# Reading a nanobody interface on ketohydroxyglutarate aldolase

An aspartate in a loop marks this site on ketohydroxyglutarate aldolase from *Actinophytocola xanthii*, a surface otherwise built mostly from strands and a short helical stretch. The binder is a 121-residue nanobody with three binding loops, CDR1, CDR2 and CDR3.

Target sequence: MERVTVTIEDGADFSTVVEALRRAGFTVAEPLETLGVVTGTVERDALASLSAVPGVSDVERQYEIQLPPPDAPVQ

Starting nanobody: QVQLQESGGGLVQPGGSLRLSCAASGRISNIYGESWFRQAPGKEREFVAVAKVKTGRTFYADSVQGRFTVSRDDAKNTVYLQMNSLKPEDTAVYYCAITTAYDGLHFKDYWGQGTQVTVSA

Here is the predicted structure of the unmutated complex.
Amino acid sequence: MERVTVTIEDGADFSTVVEALRRAGFTVAEPLETLGVVTGTVERDALASLSAVPGVSDVERQYEIQLPPPDAPVQ
Amino acid sequence: QVQLQESGGGLVQPGGSLRLSCAASGRISNIYGESWFRQAPGKEREFVAVAKVKTGRTFYADSVQGRFTVSRDDAKNTVYLQMNSLKPEDTAVYYCAITTAYDGLHFKDYWGQGTQVTVSA
């Protein structure tokens, strides 16, 4: 599973595009409509299918695990 | 803990200009949006402007469109709000907010303390 951020075109219907992403194999983690982005996961084999969904502006993979902020609980 | 601090507020005459700055006290990774909000006394906080970091696009509330400009100095890791043609109705405390996802999946907002802008004769 690849962690990705999908950017949705400003003129597209956000919820409609997110639903189409789900049908293409995208598992939504969090939508953020005000910024036109949605995060989630997808199998590597289905990654290219997300870019083909109408209304998708960009698909960005997250290659590295992000560390929590320095003041975040670790225990 | 990351903290945001706004600066550049103050008293200005109608028609004047101010530039607000927003600086982070620590490192913020995986930024998706840099926004400005404002709150006048007795009113709800309202959206002013956003820079969508991933696309570079900006979006403004109708009430400030054409008068306010959001920009970023990547070298200084600082976000600006240029406010021109100020009106008494722009009087408010202005807040910056940064939206990030440290784990690449879940969003978190960081808010500043606010800076006062007063537009009066």

All structures and binding outcomes here are computed, not measured. Numbering runs sequentially along each chain and follows no antibody scheme. Every replacement is in the nanobody, and each design is built on and compared with the current lead, initially the starting sequence.

## K52N

In CDR2, K52 forms a salt bridge with target D10 and rests against target L35. Would K52N be expected to raise or lower binding?

Result: Lower it, most likely. No reliable bound arrangement emerges. Asparagine is shorter and uncharged, so losing the salt bridge is a plausible cause.

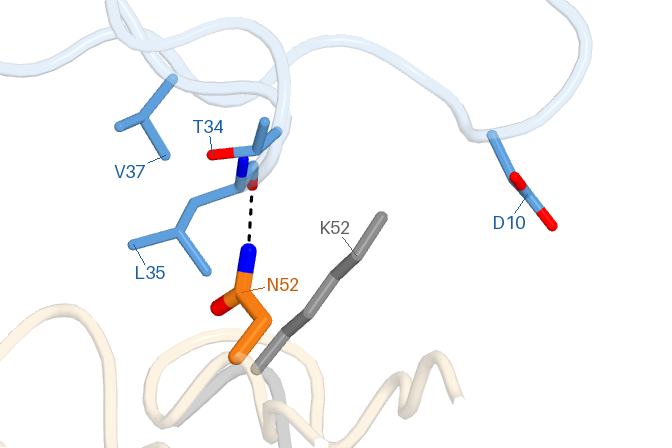
K52N, with the old side chain in gray, the new one in orange and target D10, T34, L35 and V37 in blue. The close-ups each come from a single predicted structure, whose polar contacts are dashed; the description keeps to bonds found in a majority of the models.

## K52R

The same lysine, touching target D10 and L35, now becomes arginine. Would this design lose grip?

Result: No, its predicted grip tightens, and it becomes the current lead. R52 keeps both contacts and adds hydrogen bonds to the backbone of target E33 and T34. Binder K54 also gains contact with target T7, and binder T55 with target D10. Arginine's broad charged tip probably helps by serving several partners at once.

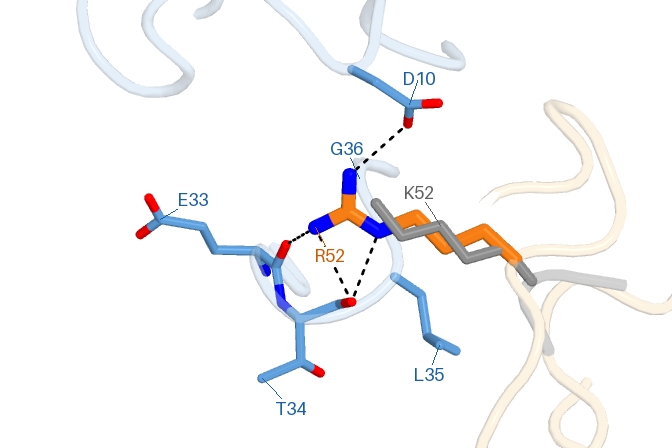
K52R with target D10, E33, T34 and L35.

## N30L+D103W+L105I

In CDR1, N30 hydrogen-bonds to target E60, R61 and Y63. In CDR3, D103 and L105 make backbone hydrogen bonds with target R3 and T39 respectively, and L105 lies against target R3, A29 and G40. Do these replacements leave affinity intact?

Result: No, predicted affinity drops sharply. L30 and W103 only graze the target, and I105 loses target G40. Leucine's side chain cannot replace asparagine's hydrogen bonds, which may explain part of the drop.

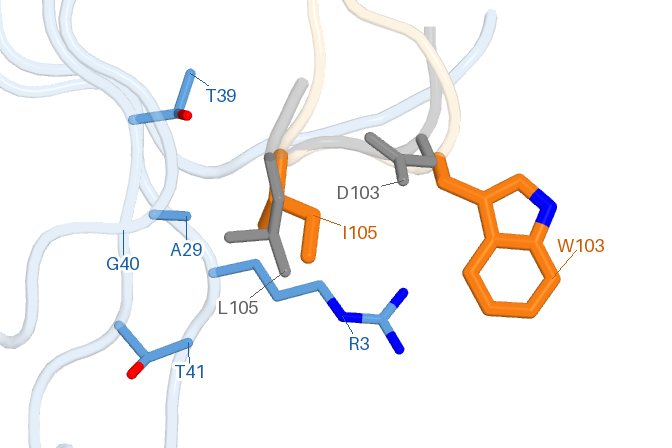
L105I and D103W with target R3, A29, T39 and G40.

## N30D+Y32L+R52K

N30 and its CDR1 neighbor Y32 both bond to target E60, and Y32 also touches target T5 and V37. R52 links target D10 with the helical stretch. Is the target held more firmly after all three are replaced?

Result: No, far less firmly in the prediction, with no dependable pose. An aspartate near target E60 could be repelled, and leucine lacks tyrosine's ring and hydroxyl, but the effects cannot be separated.

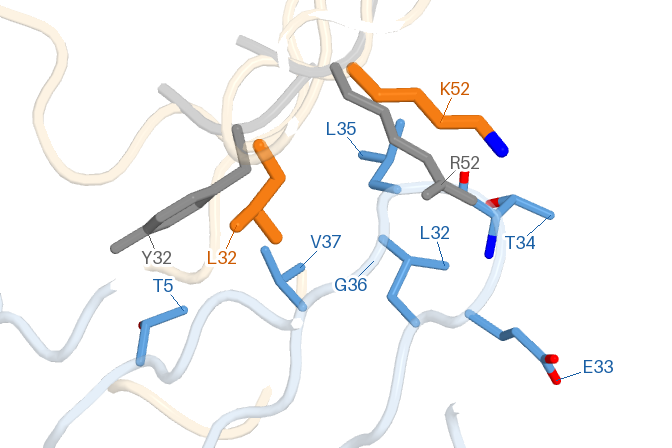
R52K and Y32L laid onto the earlier pose, with target T5, E33, T34, L35 and V37.

## F107N

F107 in CDR3 lies across target E30, L32, V37 and T39, with a backbone hydrogen bond to that glutamate. Should F107N raise or lower binding?

Result: Lower it, most likely by a wide margin. N107 adds a hydrogen bond to target E30 but lets go of target V37 and T39. A small polar group apparently cannot stand in for a ring covering this partly nonpolar patch.

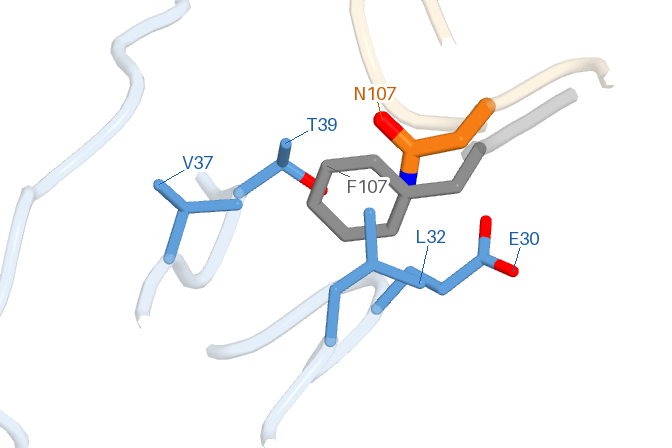
F107N with target E30, L32, V37 and T39.

## Y32V+G33H+Y102D

Y32 engages target T5, V37 and E60, while G33 just brushes target L35, and Y102 target Q62. Would this design lose grip?

Result: Yes, its modelled grip loosens greatly, and its placement is uncertain. Valine lacks tyrosine's reach, and histidine may crowd a space that suits glycine, though neither is tested alone.

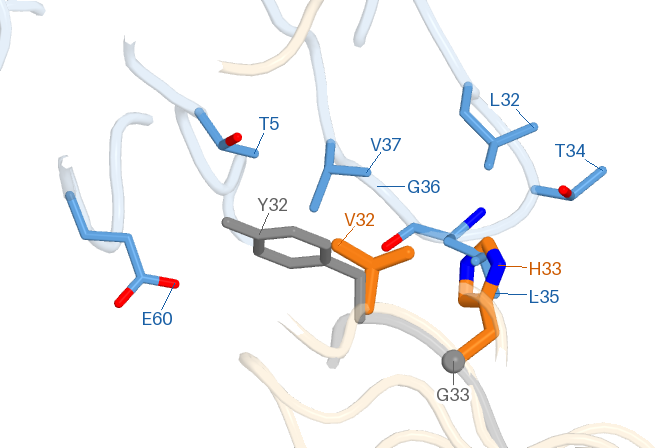
Y32V and G33H laid onto the earlier pose, with target T5, L35, V37 and E60.

## R57S

In the current lead, R57 of CDR2 leans against target D10. Does R57S leave affinity intact?

Result: No, computed affinity drops. S57 hydrogen-bonds to target D10, the nanobody shifts, and its K54 leaves target T7. These contacts do not clearly explain the loss.

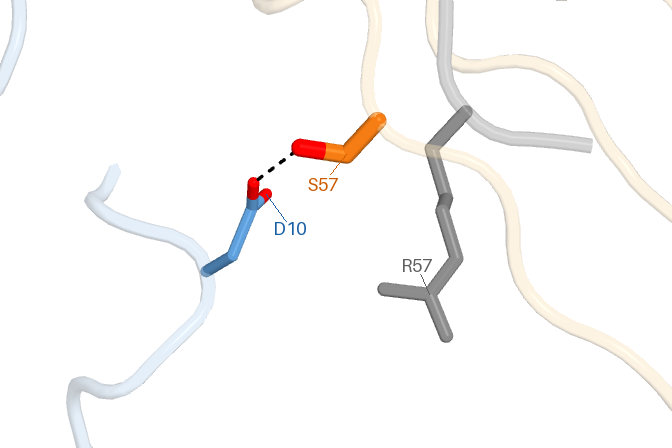
R57S with target D10.

## Y32N+T55G+G104F

Y32 touches target T5, V37 and E60, and T55 hydrogen-bonds to target D10. G104 skims target R3, V4, T39 and Q62. Do these replacements secure the target more firmly?

Result: No, it is predicted to be held much less firmly, and no trustworthy pose appears. Lost tyrosine contacts, a lost threonine hydroxyl and new bulk in CDR3 could each contribute.

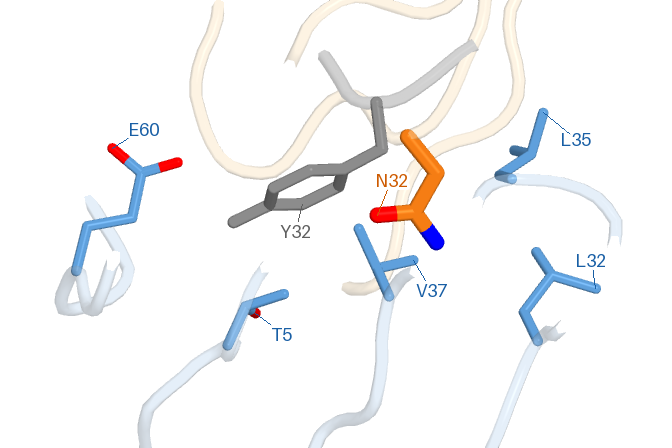
Y32N laid onto the earlier pose, with target T5, V37 and E60.

## K54R+R57G+A101L

K54 touches target T7 and forms salt bridges with target D58 and E60. R57 rests on target D10, and A101 in CDR3 scarcely reaches target T5, T39 and Q62. Would you expect binding to rise or fall?

Result: Rise, most likely, and all three replacements join K52R in the current lead. The pose shifts: R54 pairs with target E60, G57 hardly meets target D10, and L101 settles against target Q62. Binder V50 and F59 reach target L35 and T34 respectively, while Y32 loses its hydrogen bond to target T5. Leucine may fill space that alanine leaves open, but the credit belongs to the set.

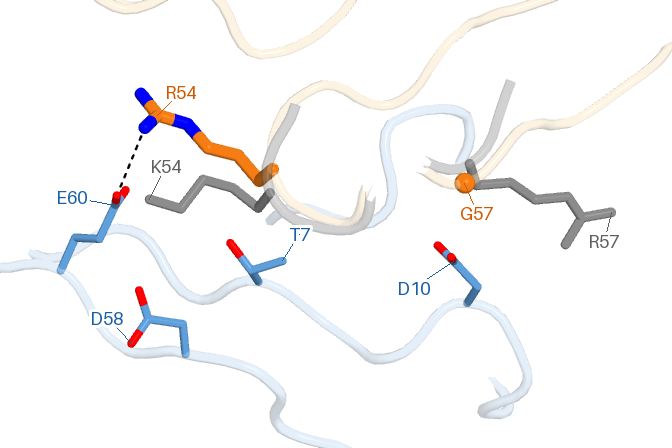
K54R and R57G with target T7, D10, D58 and E60.

## I31V

I31 in CDR1 has no lasting contact with the target. Would trimming it to valine cost any grip?

Result: No, predicted grip stays about the same, and the lead is unchanged. V31 makes no steady contact either, so the missing methyl group probably matters little.

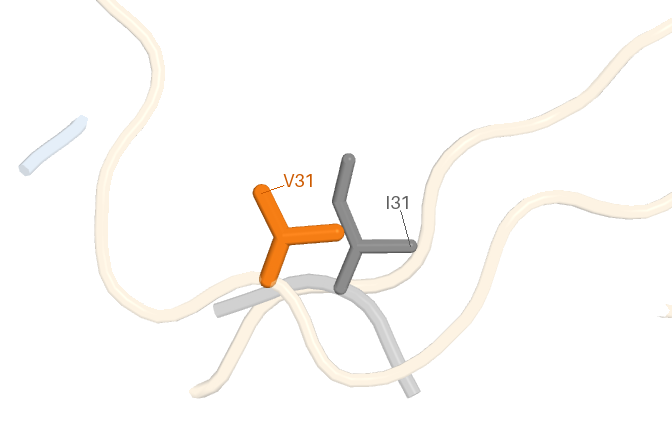
I31V, with no target residue near enough to draw.

## I28L

I28, also in CDR1, lacks a regular partner on the target. Does I28L leave affinity intact?

Result: Yes, computed affinity is essentially intact, and the lead stands. L28 finds no partner either, consistent with a mild change outside the contact surface.

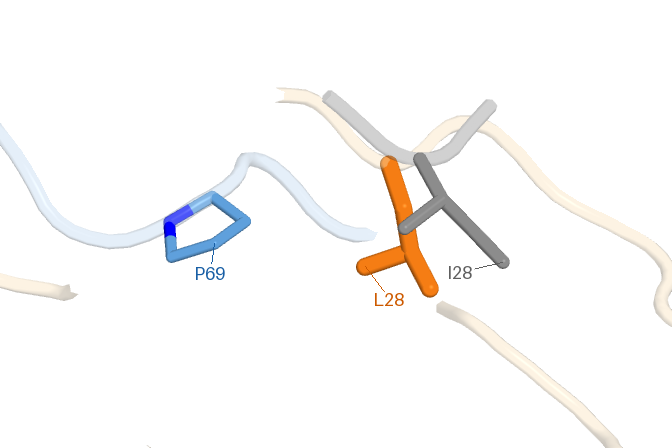
I28L with target P69, the old binder laid onto the new pose.

## Y102S

In the current lead, Y102 of CDR3 does not consistently touch the target. Does serine here hold the target more firmly?

Result: No, about as firmly in the model, so it is not kept. S102 also stays unengaged, suggesting that the ring is dispensable. Binder D103 loses its backbone bond to target R3 at no evident cost.

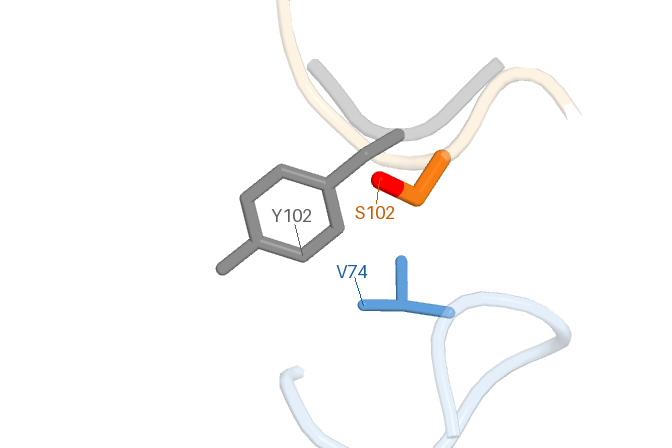
Y102S with target V74.

## F59H+G104L+F107L

F59 in CDR2 touches target T34, G104 grazes target R3, T39 and Q62, and F107 covers target E30, L32, V37 and T39. Should replacing them raise or lower binding?

Result: Lower it greatly, by prediction. L104 gains contact with target R3, Q62, Y63 and E64, but H59 disengages and L107 misses target V37 and T39. F107N loses the same pair, hinting that coverage matters as well as nonpolar character, though this design does not isolate it.

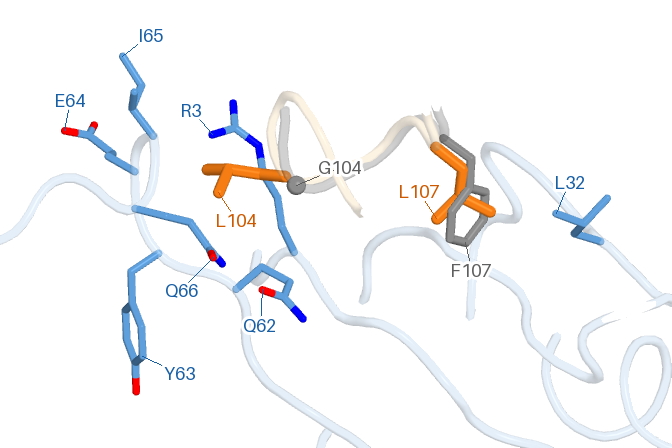
F107L and G104L with target R3, L32, Q62, Y63 and E64.

## I28L+I31V+Y102S

None of these three positions holds steadily to the target. Would changing them together loosen the grip?

Result: No, the expected grip is about the same, and the lead stays. The new side chains remain unengaged, although binder L105 gains packing against target T39. These positions seem tolerant even in combination.

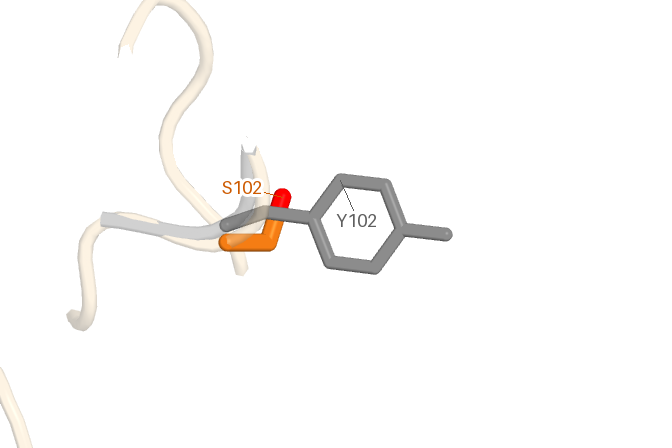
Y102S, with no target residue close enough to show.

## I28L+R52K+G57R

I28 has no steady partner, R52 contacts target D10, E33, T34 and L35, and G57 only brushes target D10. Does affinity survive these replacements?

Result: Yes, predicted affinity is about level, and the lead is retained. K52 keeps the salt bridge but drops the bonds to the target backbone, and binder T55 leaves target D10. Meanwhile R57 forms a salt bridge with that aspartate, and Y32 regains its bond to target T5. Gains and losses plausibly cancel.

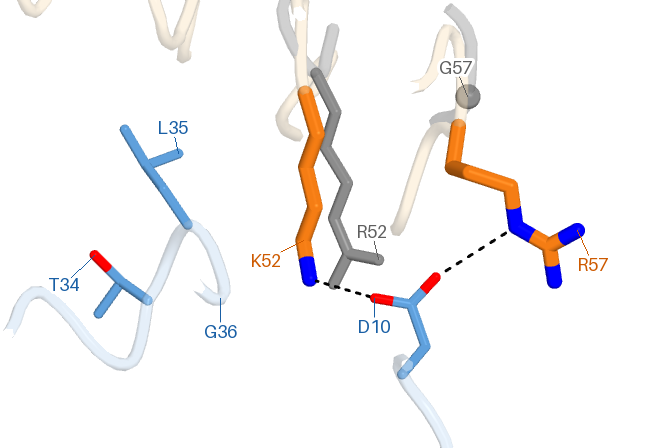
R52K and G57R with target D10, T34 and L35, the old binder laid onto the new pose.

## Y32R+T99Q+F107N

Y32 rests on target T5 and V37 and bonds to target E60 and Q62. T99 in CDR3 touches target L35, and F107 spans target E30, L32, V37 and T39. Is the target bound more firmly after these replacements?

Result: No, far less firmly, as modelled. In a shifted pose, R32 forms a salt bridge with target E60, both R32 and Q99 touch target L35, and N107 retains only target L32. The new charge pair probably cannot repay the loss of both aromatic rings.

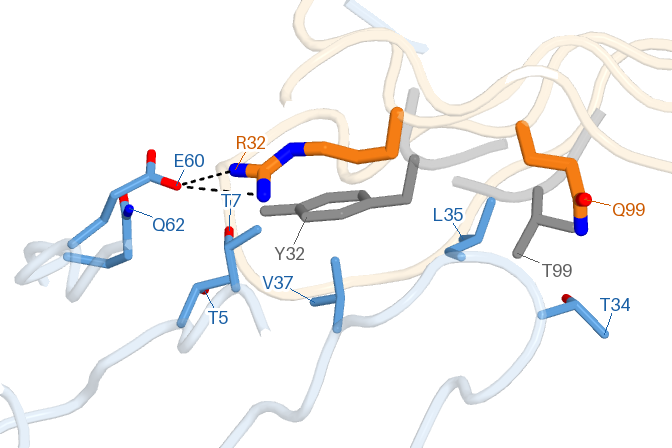
Y32R and T99Q with target T5, L35, V37, E60 and Q62.

## I28L+I31V+T58I

I28 and I31 in CDR1 and T58 in CDR2 all lack steady target contacts. Would replacing them be expected to raise or lower binding?

Result: Raise it, most likely, and this design becomes the current lead. None of the new residues engages the target. Binder F59 moves from target T34 to D10, and binder V50 leaves target L35. The contacts do not explain the gain. T58I is the only newcomer and might influence the shape of CDR2, but it is not tested alone.

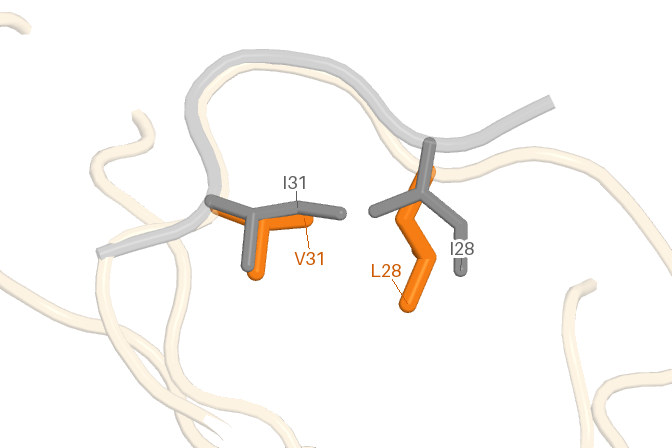
I28L and I31V, with no target residue within drawing range.

## R54K

R54 forms a salt bridge with target E60. Would a return to lysine lose grip?

Result: No, computed grip is about the same, and R54 stays. K54 keeps the salt bridge and touches target T7, suggesting that either positive side chain serves.

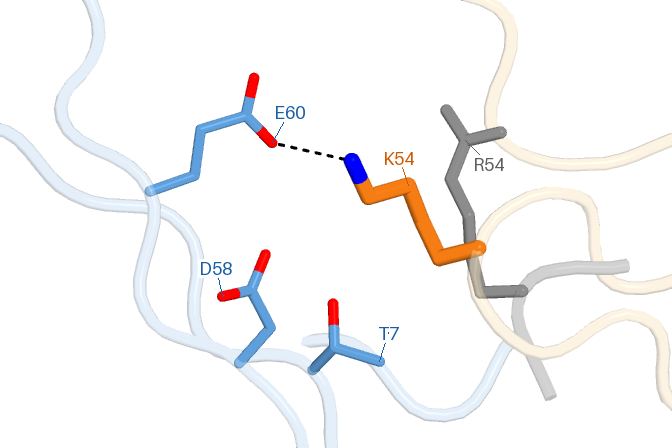
R54K with target T7, D58 and E60.

## G104A+L105F+H106I

In CDR3, G104 skims target R3, T39 and Q62, and H106 skims target E30. L105 nestles against target R3, A29 and G40, with a backbone bond to target T39. Do these replacements leave affinity intact?

Result: No, predicted affinity falls steeply. A104 presses on target R3, and F105 extends its packing to target T39 and T41 but loses the backbone bond. Hydrogen bonds from Y32 to target E60 and from D103 to target R3 also vanish. Extra bulk may keep the loop from seating properly.

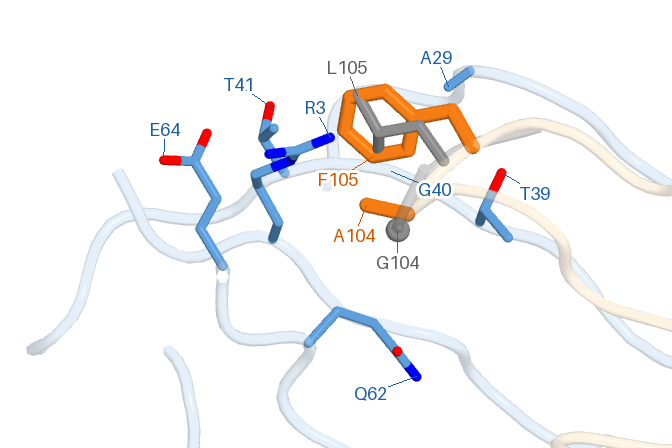
L105F and G104A with target R3, A29, T39, G40 and T41.

## The final design: I28L+I31V+K52R+K54R+R57G+T58I+A101L

The best design overall carries these seven replacements. It is predicted to bind far better than the starting nanobody, with a confidently modelled interface.

Final sequence: QVQLQESGGGLVQPGGSLRLSCAASGRLSNVYGESWFRQAPGKEREFVAVARVRTGGIFYADSVQGRFTVSRDDAKNTVYLQMNSLKPEDTAVYYCAITTLYDGLHFKDYWGQGTQVTVSA

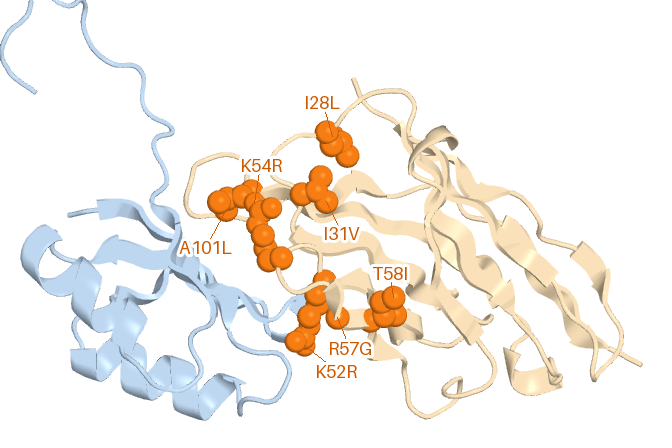
The final complex, with the target in pale blue, the binder in pale orange and side chains that differ from the start as orange spheres.

## What this target wants from a binder

The predictions favor positive CDR2 side chains facing the target's acidic residues. Arginine at binder position 52 pairs with target D10 and reaches the backbone of target E33 and T34, while binder T55 and F59 also attend to that aspartate. At binder position 54, either arginine or lysine suits target E60.

They also favor keeping the binder's aromatic Y32 and F107, which both rest on target V37. The evidence is direct for F107, whereas Y32 is only ever replaced alongside other residues. Elsewhere in CDR3, the favored design sets T99 against target L35, L101 against target Q62, and L105 against target R3, A29 and G40, with its backbone bonded to target T39. Binder positions 28, 31 and 102 tolerate the replacements tried singly.

The predictions argue against a short neutral residue at binder position 52, removing either aromatic ring and, more tentatively, enlarging G104 or L105. Several designs gain a contact yet are predicted to bind less well, so weigh each new interaction against those it displaces.